Designing a nanobody against a Neobacillus DUF960 protein

The target is a DUF960 domain-containing protein from Neobacillus, or possibly one domain of it: MFEKEKNRFVTRSVDSEVPIEIQVLIWDFIDELKEKRQSEMDYLQVFQLTIQDGVQVIINTQEEPLKEDCIKVTVPKNKMLSTRIWVMDDGNYSTMLFPSDY

The binder starts as this nanobody: QVKLEESGGGLVQAGGSLRLSCAASGRTSSILSMGWFRQTPGKERELVAAIFSRGGRTHYADSVKGRFTISRDNAKSTVYLQMNSLKPEDTAVYYCAARDKETLKSYWGPGTQVTVSS

Predicted structure:
């Protein structure tokens, strides 16, 4: 699930609205979570991006089994983002998308 | 509310086949995906297969790839799991699950026992 050697895509909306720095950070976070969670990795990963005290915060959650992780990252002030992003593995590839893209 | 009703479990010899069915009723328009989990005593539930409402794409656990097929009848809001080449290690309670796209929570069926004798 979410293998690096499997094709990774972003939707047009995500590509146009999410800075590449944040896209890369989310993929790196996925790689870390996959290593940590192993077989308990859910095929739907939710990322809540918030700006807290001038810092980019990325909160990850999955439902089955219920898990939560959080990172604080350095992102240029003009590239910070407040939104919700999904990353889904559909068996063939992984896609980063907004909930509204589904 | 979504209600799930499973059927098709039972006892089968190794190498045999079973077909599980899961009928969803209620407010099914908000379902993101439906699928099957299985659980053996003393272990956590594990994903077996999922089918996505958009595009009909599927995901399988490595242990069942090539043997199990998930499919959907959109007209009936029913999901099927065709289980071929069954092995004793496939013995478990199989649960149907439906994930809501708004809450991301899953609805669960009561489960159906599958027993594969050697």

Numbering runs sequentially along each chain, without an antibody scheme. All structures and outcomes here are model predictions, which experiments might not bear out.

The starting nanobody sits mostly on target loops. Its S33 (CDR1), L47 (framework), A50 and F52 (CDR2) and R99 (CDR3) surround target Y43, while L32, S53 and R54 hold target Y102 at the chain's end. Binder R57, R99 and K105 form salt bridges with target D90, D42 and E63, respectively. Binder L104 rests on the target's strands, and framework F37 and W108 lie against target E64.

1. What happens with A50I and R99V? Binder A50 and R99 both touch target Y43, and R99 also pairs with target D42. The variant underperforms badly in silico. It has no reliable pose, perhaps because valine cannot keep the salt bridge or because isoleucine crowds the tyrosine.

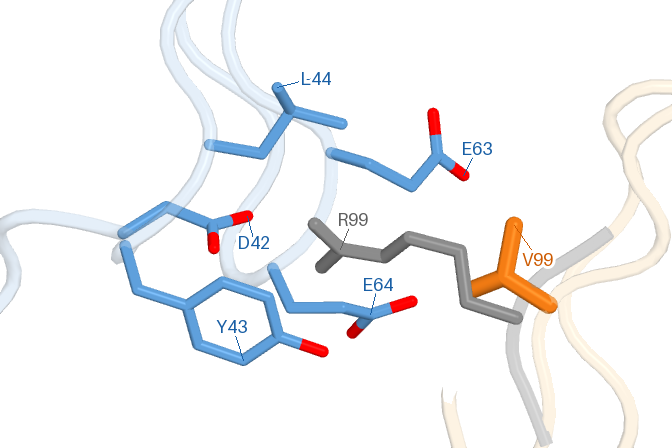
R99V on the earlier design's pose near target D42 and Y43, with the old side chain gray, the new one orange and target residues blue. Here and below, any dashes link polar atoms that lie close in one sampled model; the text counts only contacts that most of the models share.

2. How do R99F and L104M fare in CDR3? They replace the arginine at target D42 and Y43 and the leucine against target V46 and W86. Predicted affinity decreases sharply. No convincing placement emerges; an aromatic ring may be a poor replacement for a positive charge, though methionine could also contribute.

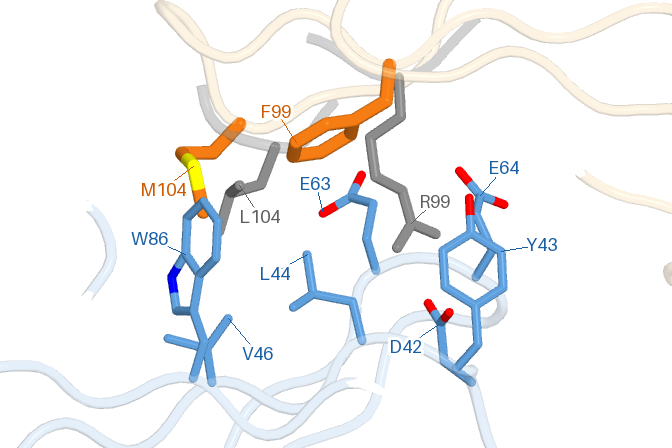
R99F and L104M on the earlier design's pose, with target D42, Y43, V46 and W86.

3. What about G55N and S106N? G55 in CDR2 has no lasting contact, and S106 in CDR3 only grazes target E64. The pair is expected to help and becomes the best design so far. N55 brushes target D90, and N106 still just reaches E64. Binder L104 gains target L44, while binder R54 loses a backbone hydrogen bond to target Y102. These small shifts do not clearly explain the gain.

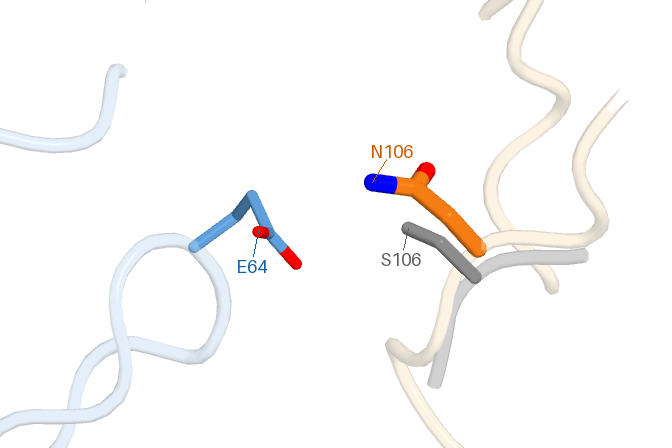
S106N beside target E64.

4. What follows from R57N and R99N? R57 in CDR2 lies against target Y93 and pairs with target D90, while R99 pairs with target D42. This is expected to hurt severely. The pose becomes uncertain, plausibly because short, neutral asparagines cannot supply either salt bridge.

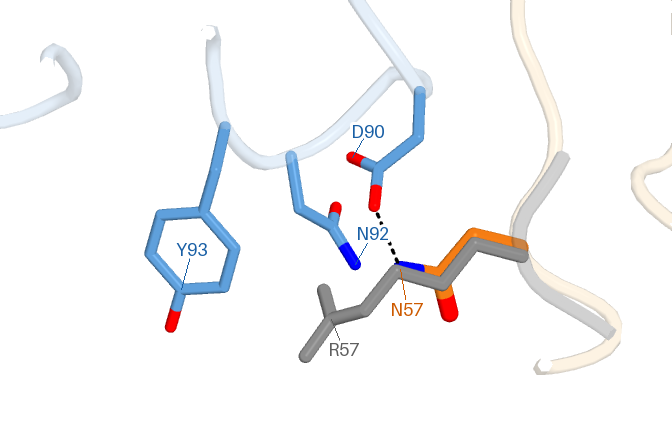
R57N with target D90, N92 and Y93.

5. Do R54T and L104P change the picture? R54 touches target Y102 and hydrogen-bonds to the backbone of target D101; L104 rests on target L44 and W86. Predicted affinity holds about steady, and neither substitution is kept. T54 hydrogen-bonds to Y102, P104 adds target V46, and other binder residues pick up target G91 and E63. These gains may offset the lost bond to D101.

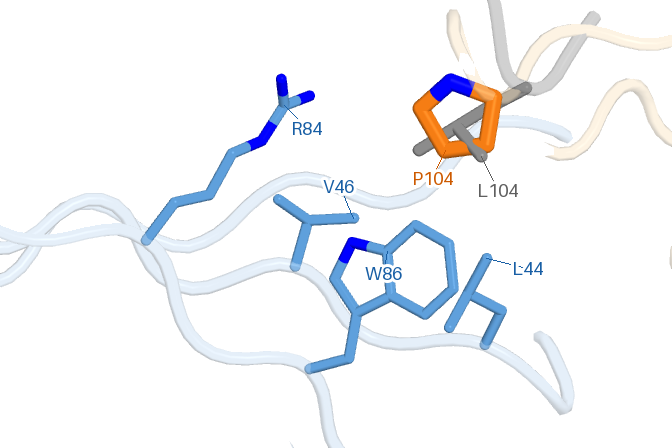
L104P among target L44, V46, R84 and W86.

6. How does T58Y do alongside R99N? T58 in CDR2 only skims target D90 and G91, whereas R99 has its salt bridge to target D42. In silico, the variant underperforms by a wide margin. It lacks a dependable pose, like each earlier variant without R99. That points toward the arginine, although the bulky tyrosine may also interfere.

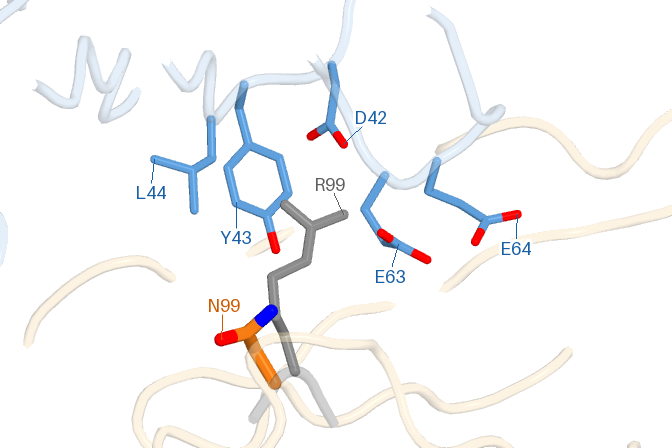
R99N on the earlier design's pose, near target D42 and Y43.

7. What do S33A and R57K bring? S33 hydrogen-bonds to target Y43, and R57 meets target D90 and Y93. The pair is expected to make little difference and is not carried forward. A33 and binder A50 have little hold on Y43, while K57 touches target D90 and N92 without a salt bridge. Apparently neither the serine's bond nor this salt bridge is essential.

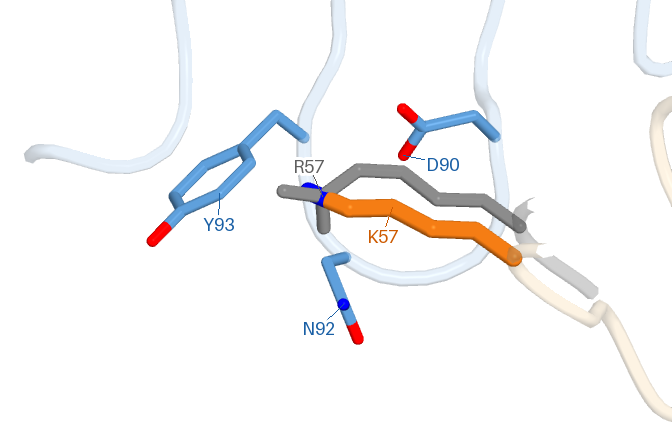
R57K with target D90, N92 and Y93.

8. What does L104V do alone? The leucine sits against target L44 and W86. Predicted affinity increases, making this the best design so far. Valine keeps those neighbors and adds target E63. The gain belongs to this substitution, and a compact, branched side chain may simply fit the hydrophobic patch better.

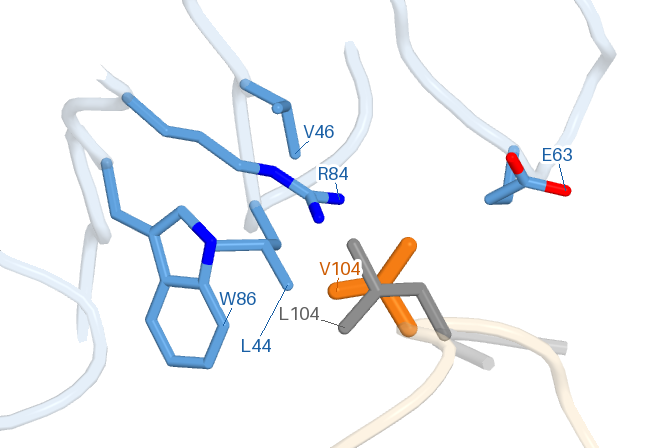
L104V among target L44, V46, E63 and W86.

9. Where do F52M and N106T lead? F52 lies against target Y43, M88 and D90, and N106 is at the fringe of target E64. The variant underperforms in silico and is set aside. T106 hydrogen-bonds to E64, and binder H59 gains target D89 and Y43. However, M52 misses M88, and binder L47 and R99 lose Y43. Looser packing around the tyrosine may outweigh the new bonds.

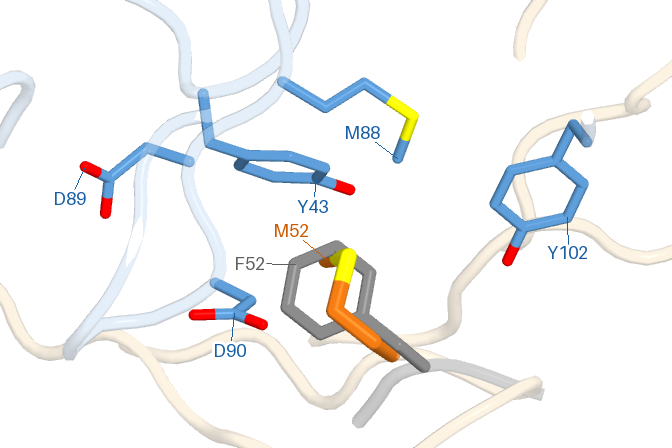
F52M with target Y43, M88 and D90.

10. What is the effect of A50T with K105N? A50 touches target Y43, and K105 in CDR3 pairs with target E63. A large decrease in predicted affinity follows. Both new residues still touch those partners, and binder H59 gains hydrogen bonds to target D89, but the salt bridge disappears and binder L47 leaves Y43. Either the lost charge or crowding by threonine could be responsible.

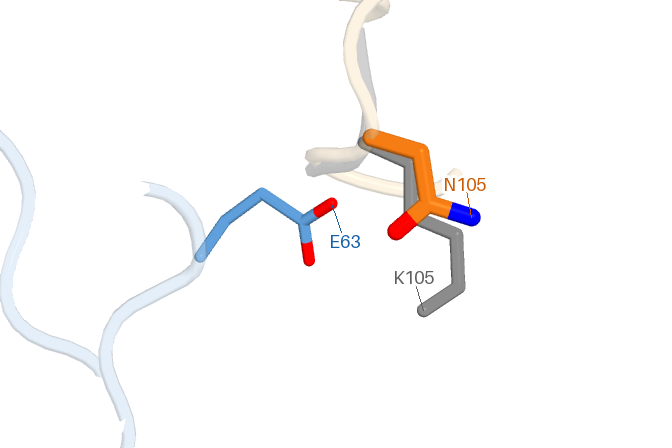
K105N beside target E63.

11. How does the binder respond to R57I and R99P? R57 contacts target D90 and Y93; R99 pairs with target D42 and leans on target Y43 and L44. These substitutions are expected to hurt greatly. No trustworthy pose remains. Both charges are gone, and proline may also distort CDR3.

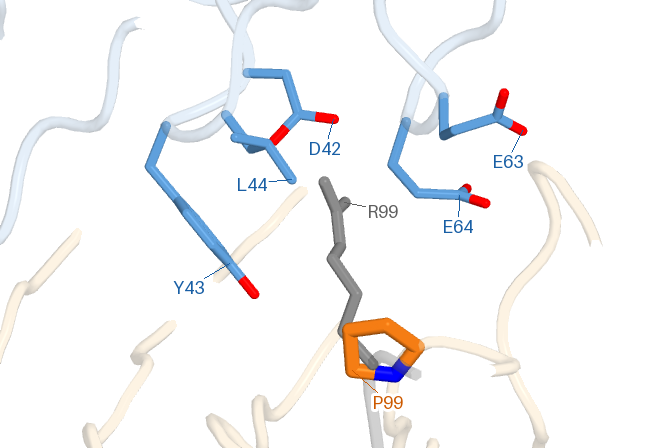
R99P on the earlier design's pose, near target D42, Y43 and L44.

12. What happens with F52N by itself? The phenylalanine spans target Y43, M88 and D90. Predicted affinity decreases steeply. This substitution alone leaves the binder without a settled pose. Together with the methionine variant, it suggests that the site needs a broad hydrophobic ring, which a small polar amide cannot mimic.

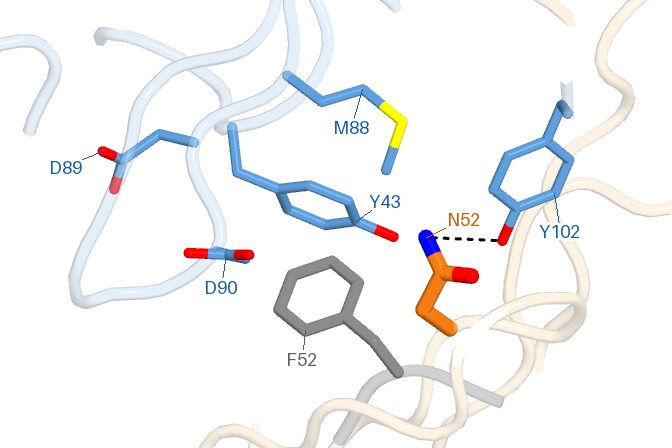
F52N with target Y43, M88 and D90.

13. What if S33A comes with R54K? S33 hydrogen-bonds to target Y43, while R54 touches target Y102 and bonds to the backbone of target D101. The variant outperforms the best design so far in silico and replaces it. A33 nestles against Y43, and K54 hydrogen-bonds to the backbone of Y102. Lysine may suit the target's acidic end, but neither substitution is tested alone.

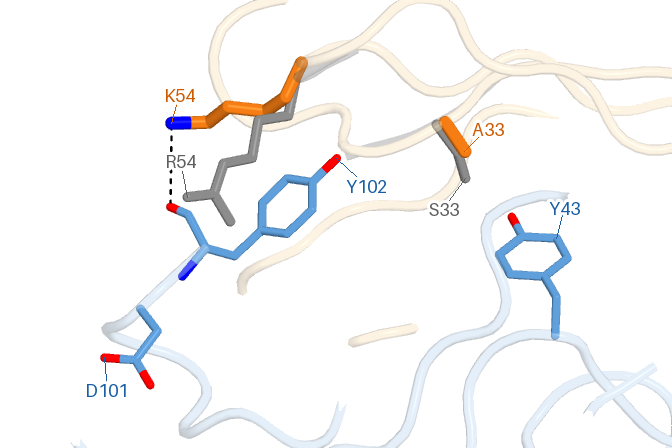
R54K and S33A with target Y43, D101 and Y102.

14. How do R57H and H59Q fare in CDR2? R57 pairs with target D90 and lies along target N92 and Y93; H59 touches target M1. Predicted affinity increases, and both substitutions are kept. H57 retains those neighbors, trading the salt bridge for a hydrogen bond. Q59 keeps M1, adds target G91 and hydrogen-bonds to target D89. Well-placed neutral hydrogen bonds seem to suit this acidic turn.

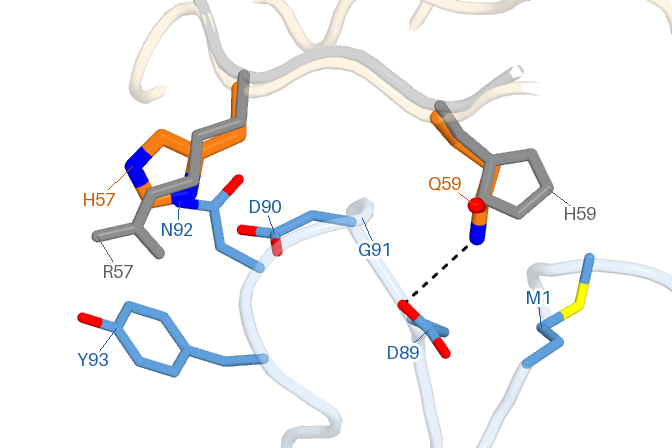
R57H and H59Q with target M1, D89, D90, N92 and Y93.

15. What comes of L32W and K105Y? L32 in CDR1 fits against target W86, M88 and Y102, bonding to the last through its backbone, and K105 pairs with target E63. The combination is expected to hurt badly. Its placement is unreliable: tryptophan may overfill the leucine's space, and tyrosine cannot form the salt bridge.

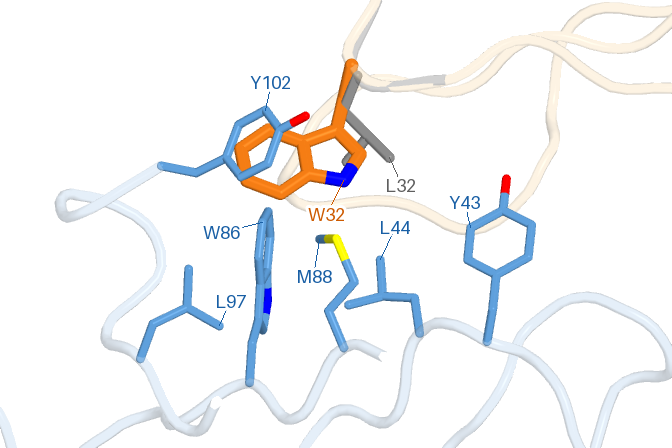
L32W on the earlier design's pose, with target W86, M88 and Y102.

16. What do S53Y and N106F do? S53 in CDR2 and N106 only lightly touch target Y102 and E64, respectively. The variant underperforms heavily in silico. Neither ring finds a stable contact, and binder A33 loses target Y43. Bulk at these edges may disturb the binder's seating, though the contacts leave the cause unclear.

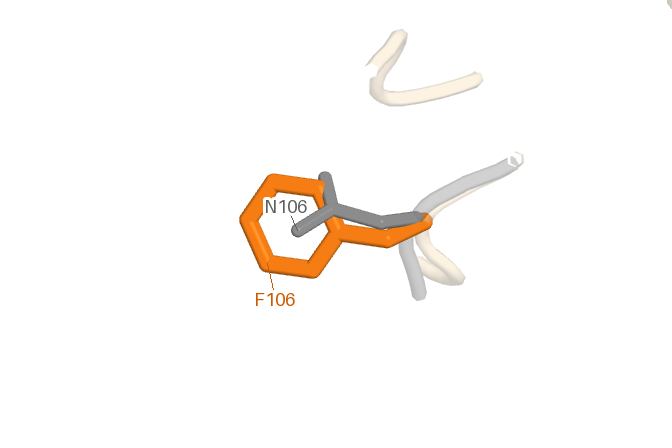
N106F with the old binder laid onto the new pose, and no target residue near enough to draw.

The overall best design comes from trial 14 and far outperforms the start in silico, with a confidently modelled interface. It carries S33A, R54K, G55N, R57H, H59Q, L104V and S106N: QVKLEESGGGLVQAGGSLRLSCAASGRTSSILAMGWFRQTPGKERELVAAIFSKNGHTQYADSVKGRFTISRDNAKSTVYLQMNSLKPEDTAVYYCAARDKETVKNYWGPGTQVTVSS

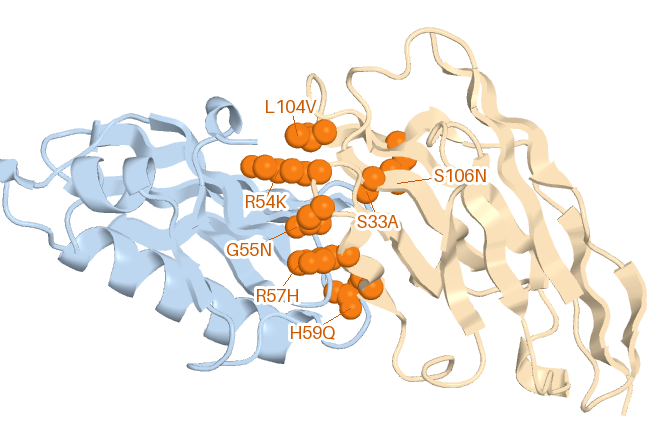
The final complex, with the target pale blue, the binder pale orange and side chains that differ from the start as orange spheres.

The predictions favor hydrophobic cover for the target's Y43, L44, W86 and M88: an aromatic F52, a compact V104, and L32, A33 and L47 around them. They favor positive R99 and K105 opposite target D42 and E63, though every replacement of these comes with another substitution. Binder N55, H57 and Q59 supply hydrogen bonds to target D89 and D90, K54 holds target D101 and Y102, and F37 and W108 rest on target E64. Binder E44 remains near target E40, an untested meeting of like charges.

The clearest thing to avoid is a small polar residue at binder position 52. On evidence from paired substitutions, the predictions also disfavor removing the charge at 99 or 105, enlarging A50, and putting bulky rings at 32, 53 or 106.